The target was a TumE family protein from a toxin-antitoxin system of Thiothrix lacustris, represented by a sequence that may cover only one domain: MAYNTMMKAKKLLDSKHAFDDGAIQQLVIWDLPKPVFGSQHHYKYSLYYGKNGERIVGYDNERGKGDHKHIHGQEYPYTFSGLDVLVRDFLDDVKRVKHER

Its binding site spanned a helix, a stretch of strand surface and neighbouring loops. The starting binder was a 125-residue nanobody: QVQLVESGGGVVQTGDSLMLSCTVSGHTSSIKAMGWFRQTPRKQREFVAAILLLSGLEIYGNSVKGRFTVSRDNAKNMVYLRMNSLKPEDTAVYFCAVALNSGGFRVEPSTFAYWGQGTQVTVSS

Predicted complex (target, then binder):
Amino acid sequence: MAYNTMMKAKKLLDSKHAFDDGAIQQLVIWDLPKPVFGSQHHYKYSLYYGKNGERIVGYDNERGKGDHKHIHGQEYPYTFSGLDVLVRDFLDDVKRVKHER
Amino acid sequence: QVQLVESGGGVVQTGDSLMLSCTVSGHTSSIKAMGWFRQTPRKQREFVAAILLLSGLEIYGNSVKGRFTVSRDNAKNMVYLRMNSLKPEDTAVYFCAVALNSGGFRVEPSTFAYWGQGTQVTVSS
Repeated sequence: MAYNTMMKAKKLLDSKHAFDDGAIQQLVIWDLPKPVFGSQHHYKYSLYYGKNGERIVGYDNERGKGDHKHIHGQEYPYTFSGLDVLVRDFLDDVKRVKHER
Repeated sequence: QVQLVESGGGVVQTGDSLMLSCTVSGHTSSIKAMGWFRQTPRKQREFVAAILLLSGLEIYGNSVKGRFTVSRDNAKNMVYLRMNSLKPEDTAVYFCAVALNSGGFRVEPSTFAYWGQGTQVTVSS
């Protein structure tokens, strides 16, 4: 029998990486005690890749909008299938946009 | 069936480094995450670190971030915990654990399906 500890939000990841070409990648992930409004899971996240102040790839479920992503300024709904899949999908999109040059 | 065997525990001094190893054997194809917990007597198990196998994402507990590194060797089905800048507060039994699903993954003991027997780490002041 397992009990979920409902006491506090836990920050799982808060990282920032600056690339040599001036791009910035930031990943912030929280594990919340209750489901996030607009999502059917307990993570609150903001995954960002951008350059020159422009977001190129973004994944987030903030502001009550549910899970969604941004590619080159266009917003799309996103189907959350777990934290591991979320991070993989983000990194794959970043890799793809890096190779568009 | 999955079996986990930890090694590398011992007695060290404050400021030392130590590396724990965990050999994972059996039906490993369903494993989605590998990680480490620790426990002192009469306390709940504390999350230390985990690595998610699909993305490679490393997750750390607040008390060890910046000092500990989790890693894995896919070829040998091993997971490691490198512990730097050890403090007396890190004294505990360290457990290796694996999770079999990523859909409901949380950094809590209930998420992890198989556990090792633990290895003692003691940090002297």

Residues were numbered sequentially along each chain, not by an antibody scheme. Initially, the binder's CDR2 lay against the target helix around Asp84, while CDR3 reached target Lys10, Leu12, Asp31, His42 and Tyr43. All structures, and all judgements of whether binding rose, fell or held, were computed rather than measured. Each variant was made from and compared with the baseline, the best design up to that point.

Introducing S55T+S102K into the binder sharply decreased its predicted affinity. In CDR2, Ser55 had hydrogen-bonded to target Asp84 and rested against Val87 and Arg88, whereas Ser102 in CDR3 had only grazed the start of the helix. The variant could not be placed reliably. Branched threonine may have crowded the helix, but its effect was not separated from the lysine's.

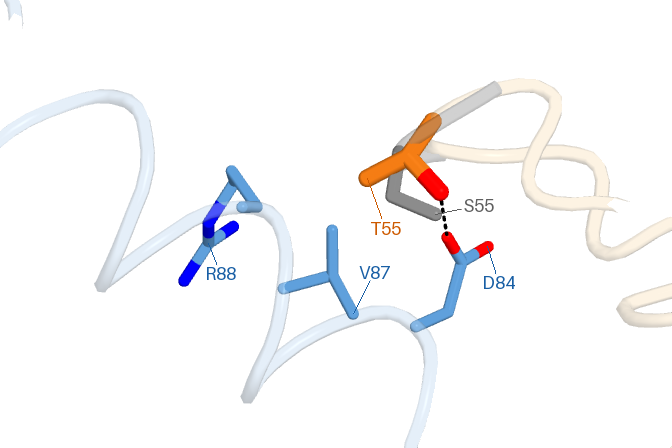
S55T is shown with target Asp84, Val87 and Arg88, the old side chain in gray, the new in orange and target residues in blue. These views use one predicted model apiece and draw its polar contacts as dashes; the text counts only contacts that most of the models share.

With S55K+G56K, binding was expected to fall far below the baseline. Two long, positive side chains replaced small residues beside target Asp84, and no dependable complex emerged. Any attraction to that aspartate may have been outweighed by bulk or by repulsion from target Arg88.

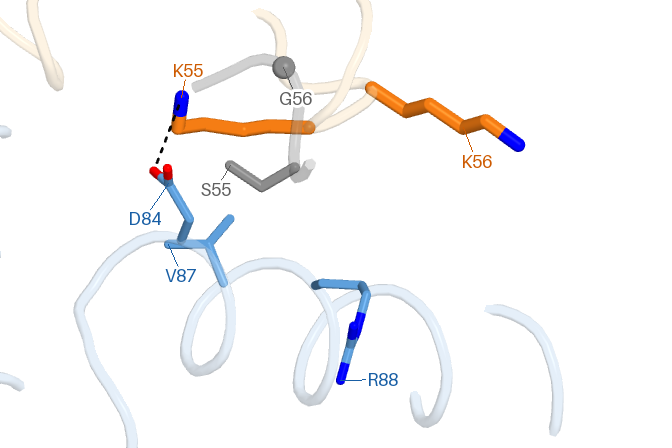
S55K+G56K is shown with target Asp84, Val87 and Arg88.

For the S102P+V107E variant, the modelled interface bound worse. Pro102 remained peripheral, while Glu107 kept valine's contact with target Leu12 and formed a salt bridge to target Lys10. However, binder Glu108 lost its own bridge to that lysine, suggesting competition between the glutamates, and binder Leu57 parted from target Val87.

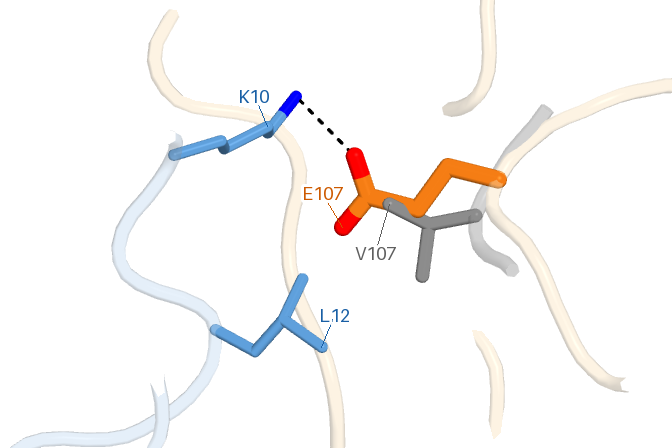
V107E is shown with target Lys10 and Leu12.

Introducing G104D increased the binder's predicted affinity. The CDR3 glycine had made no lasting contact, and the aspartate only brushed target His42 and Tyr43. These light contacts did not fully explain the gain, although a polar partner for the histidine or a less flexible loop may have helped. This variant became the baseline.

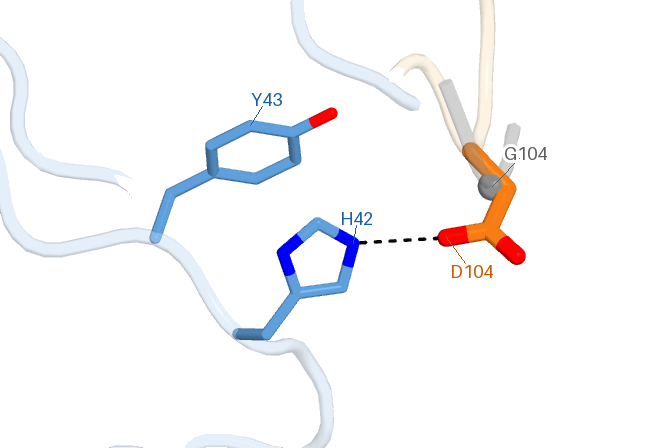
G104D is shown with target His42 and Tyr43.

Once G103E was added, binding was expected to stay about level with the baseline. Glycine had skimmed target Tyr43, Gly82 and Leu83, whereas glutamate settled against Gly82. The closer contact brought no clear benefit, and the baseline was kept.

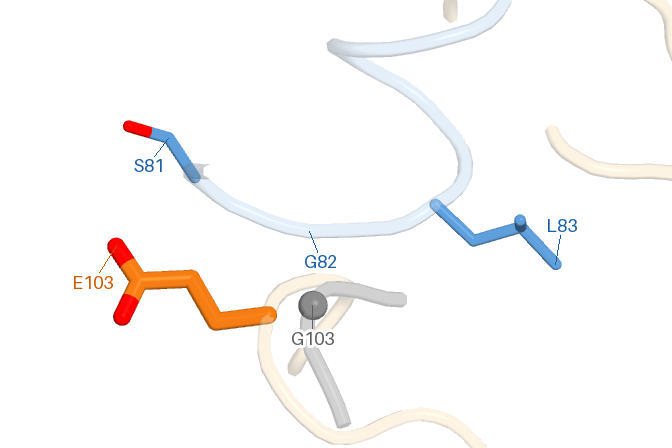
G103E is shown with target Ser81, Gly82 and Leu83.

For L52P+G103I, the interface was predicted to bind far worse. Binder Leu52 had lain against target Leu83 and Asp84, with Gly103 nearby, and the variant had no credible placement. Proline could have removed packing and distorted CDR2, although the isoleucine may also have contributed.

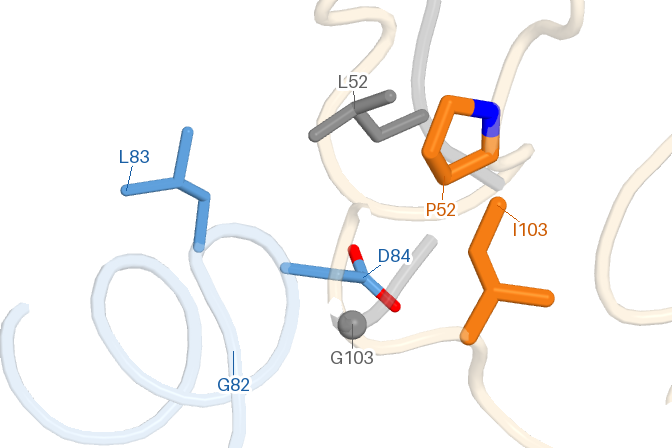
L52P+G103I is shown with target Gly82, Leu83 and Asp84.

Introducing R106W greatly decreased the computed affinity. Binder Arg106 had formed a salt bridge with target Asp31 and leaned on His42, but tryptophan lay loosely by target Leu83 and Asp84 instead. Binder Leu57, Phe105 and Glu108 also lost contacts, suggesting that the large ring disturbed the wider interface.

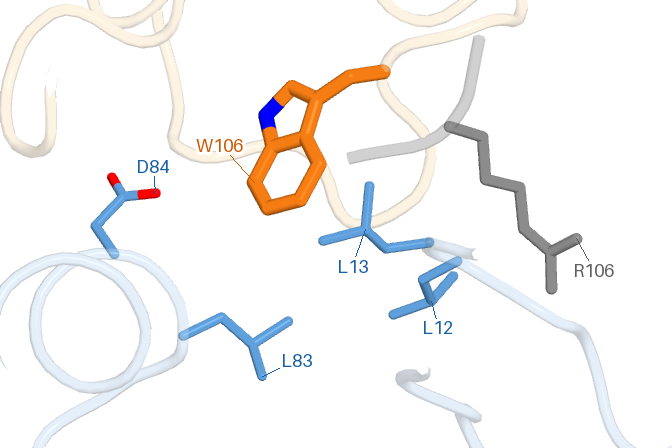
R106W is shown with target Leu12, Leu13, Leu83 and Asp84, the old binder laid onto the new pose.

With G103I+D104S, binding was expected to decrease relative to the baseline. Ile103 met target Ser81, Ser104 remained only lightly in touch with target His42 and Tyr43, and binder Leu57 lost target Leu83. Giving up the favourable aspartate was a plausible cause, but the pair did not isolate it.

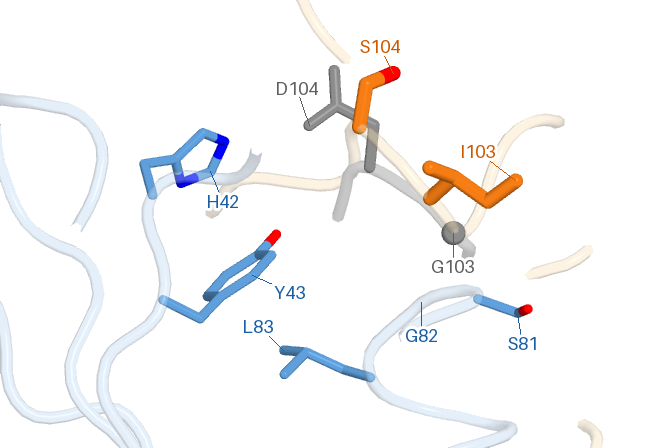
G103I+D104S is shown with target His42, Tyr43, Ser81, Gly82 and Leu83.

For the S55N variant, predicted binding was far worse. No trustworthy arrangement with the target remained, and here a single replacement was responsible. Because asparagine can also form hydrogen bonds, serine's small size and geometry probably mattered in the space among target Asp84, Val87 and Arg88.

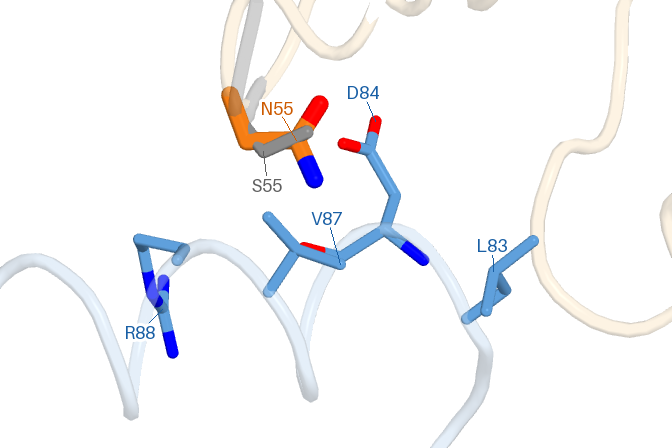
S55N is shown on the earlier design's pose, with target Leu83, Asp84, Val87 and Arg88.

Introducing L53W decreased the modelled affinity. The CDR2 leucine had scarcely reached target Asp84, whereas Trp53 made a backbone hydrogen bond to it. Such a bond does not need the indole ring, and it may not have offset the loss of packing between binder Leu57 and target Leu83.

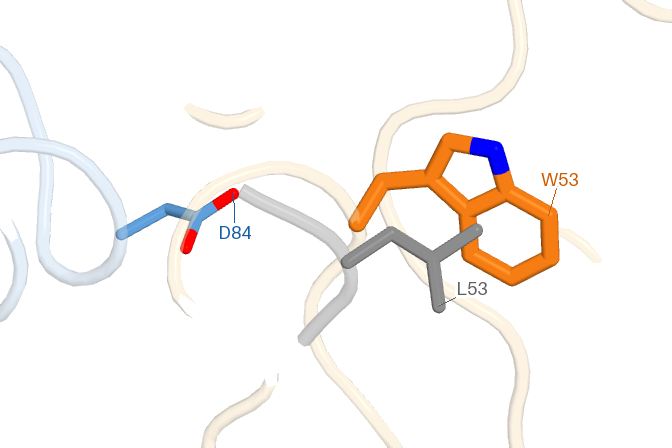
L53W is shown with target Asp84.

Once L57H+G103S was introduced, binding was expected to drop steeply from the baseline. Binder Leu57 had covered a hydrophobic patch formed by target Leu13, Leu83 and Val87, which probably suited the more polar histidine poorly. The variant yielded no reliable complex, and a contribution from Ser103 could not be excluded.

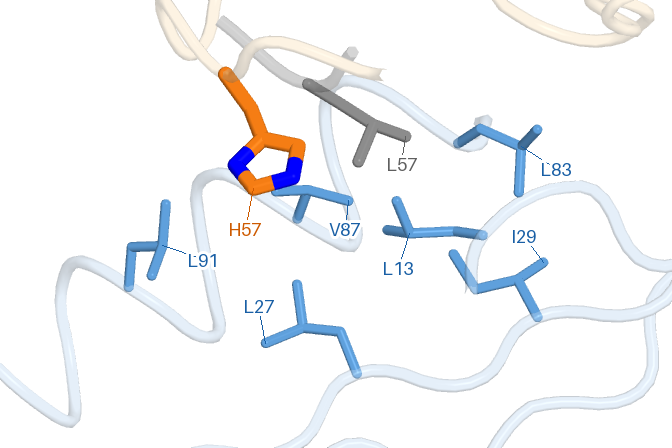
L57H is shown with target Leu13, Leu27, Ile29, Leu83, Val87 and Leu91.

For G103A+R106E, the computed interface bound far worse. Neither new residue held a contact, and the binder shifted: its Phe105 moved onto target Leu83, while its Leu52, Ser55 and Leu57 lost some helix packing. Repulsion between Glu106 and target Asp31 was a reasonable inference, although the alanine was not tested alone.

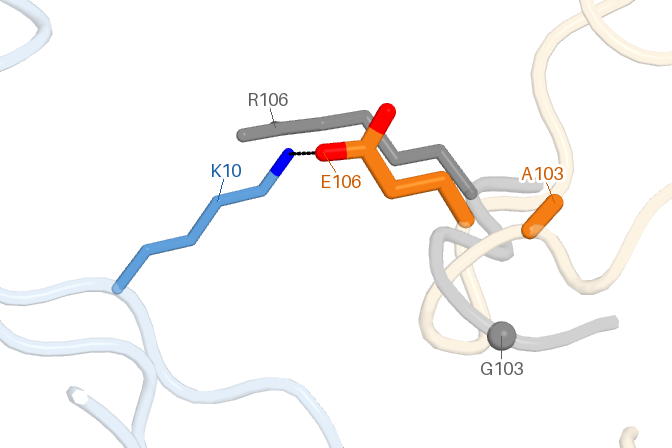
G103A+R106E is shown with target Lys10, the old binder laid onto the new pose.

Introducing I31V+G103E increased the predicted affinity. Glu103 again rested on target Gly82, while binder position 31, in CDR1, had no persistent contact before or after. Since G103E alone had been neutral on the same baseline, Val31 apparently made the difference, by itself or together with the glutamate, though the contacts did not explain how. Both replacements joined G104D in the baseline.

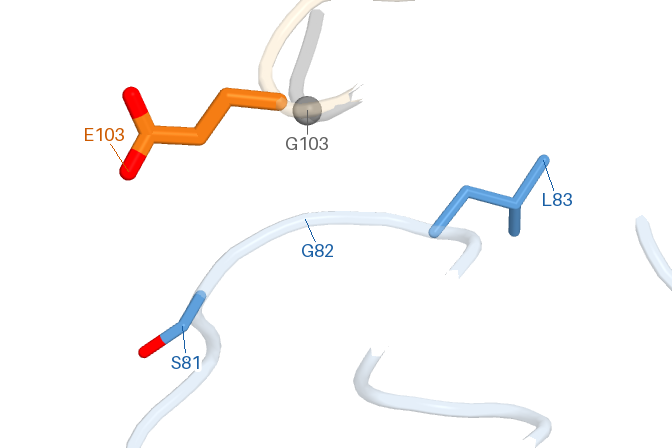
G103E is shown with target Ser81, Gly82 and Leu83.

With L53F+R106S, binding was expected to increase relative to the baseline. Phe53 lost a backbone hydrogen bond that leucine made to target Asp84 in this baseline, and Ser106 gave up the salt bridge to target Asp31. Binder Ser55 and Leu57 also shed some packing. In exchange, binder Ser102 gained backbone and side-chain hydrogen bonds to target Asp84, and framework Lys65 bonded to the backbone of target Asp14. These gains may have outweighed the losses, though neither replacement could be credited alone. Both were carried forward.

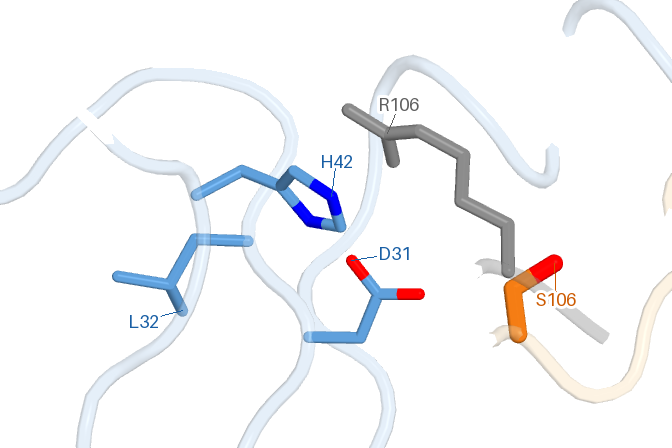
R106S is shown with target Asp31, Leu32 and His42.

For the V107I variant, the modelled interface bound far worse. Valine had fitted against target Lys10 and Leu12, but isoleucine kept only Leu12. Although binder Ser55 and Glu103 gained packing, Ser102 lost its hold on target Asp84. One extra methylene group seemed enough to displace another part of CDR3.

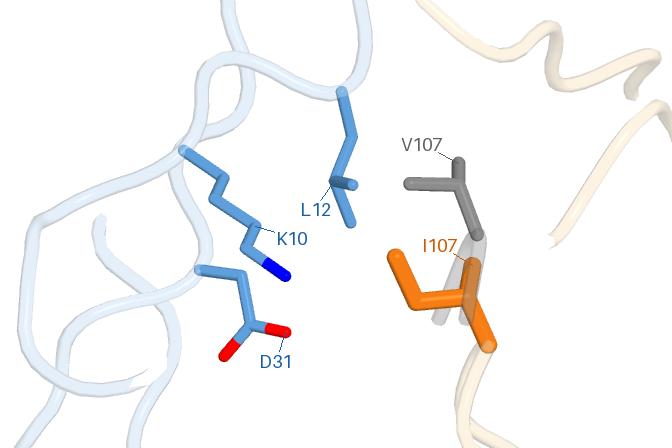
V107I is shown with target Lys10, Leu12 and Asp31.

Introducing L54D+F105I sharply decreased the predicted affinity. Binder Leu54 had nestled against target Asp84, Val85 and Arg88, and the backbone of Phe105 had bonded to target Tyr43. No convincing complex was obtained. Trading leucine's packing for a negative charge beside Asp84 was probably unfavourable, but losing the aromatic ring may also have mattered.

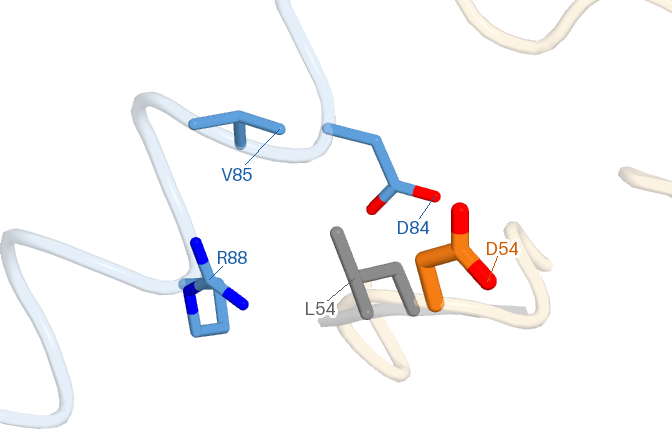
L54D is shown on the earlier design's pose, with target Asp84, Val85 and Arg88.

With E103G+D104G, binding was expected to fall far below the baseline. In that baseline, Glu103 hydrogen-bonded to the backbone of target Leu83, Asp84 and Val85, despite the like charge of Asp84, and Asp104 bonded to target His42. A carboxylate suits the exposed backbone amides at the start of a helix. Restoring both glycines removed the acidic side chains and probably loosened CDR3, and the binder could no longer be placed with confidence.

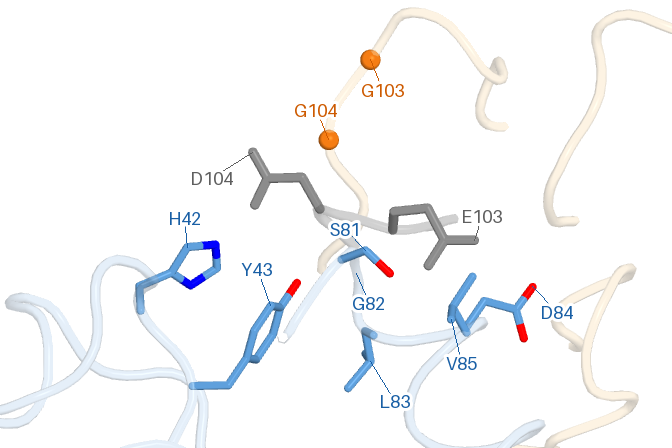
E103G+D104G is shown on the earlier design's pose, with target His42, Tyr43 and Ser81 through Val85.

The best design overall carried I31V+L53F+G103E+D104's founding replacement G104D+R106S, that is, five changes from the start. It was predicted to bind far better than the starting nanobody, through a confidently modelled interface, and had this sequence: QVQLVESGGGVVQTGDSLMLSCTVSGHTSSVKAMGWFRQTPRKQREFVAAILFLSGLEIYGNSVKGRFTVSRDNAKNMVYLRMNSLKPEDTAVYFCAVALNSEDFSVEPSTFAYWGQGTQVTVSS

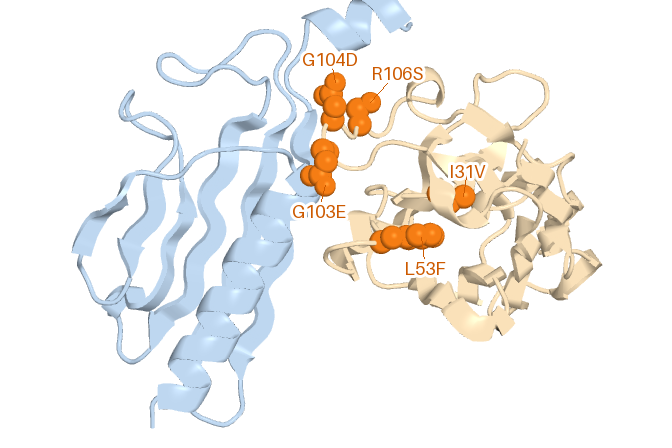
The final complex is shown with the target in pale blue, the binder in pale orange and the side chains that differ from the start as orange spheres.

Taken together, the predictions favoured a binder that gripped the target helix around Asp84 with two loops. In CDR2, this meant leucines at 52 and 54 against the helix, a small hydrogen-bonding serine at 55, and hydrophobic Leu57 over target Leu13 and Val87. In CDR3, it meant Ser102 bonded to target Asp84, glutamate at 103 by the start of the helix, and aspartate at 104 beside target His42. The backbone of binder Phe105 held target Tyr43, compact Val107 fitted the strand surface, and Glu108 paired with target Lys10. The salt bridge from binder position 106 was dispensable when serine there accompanied Phe53. The predictions disfavoured larger residues at binder positions 55 and 107 and tryptophan at 53 or 106. On the weaker evidence of paired replacements, they also argued against proline at 52, polar or charged residues at 54 and 57, glutamate at 106, and a return to glycine at both 103 and 104.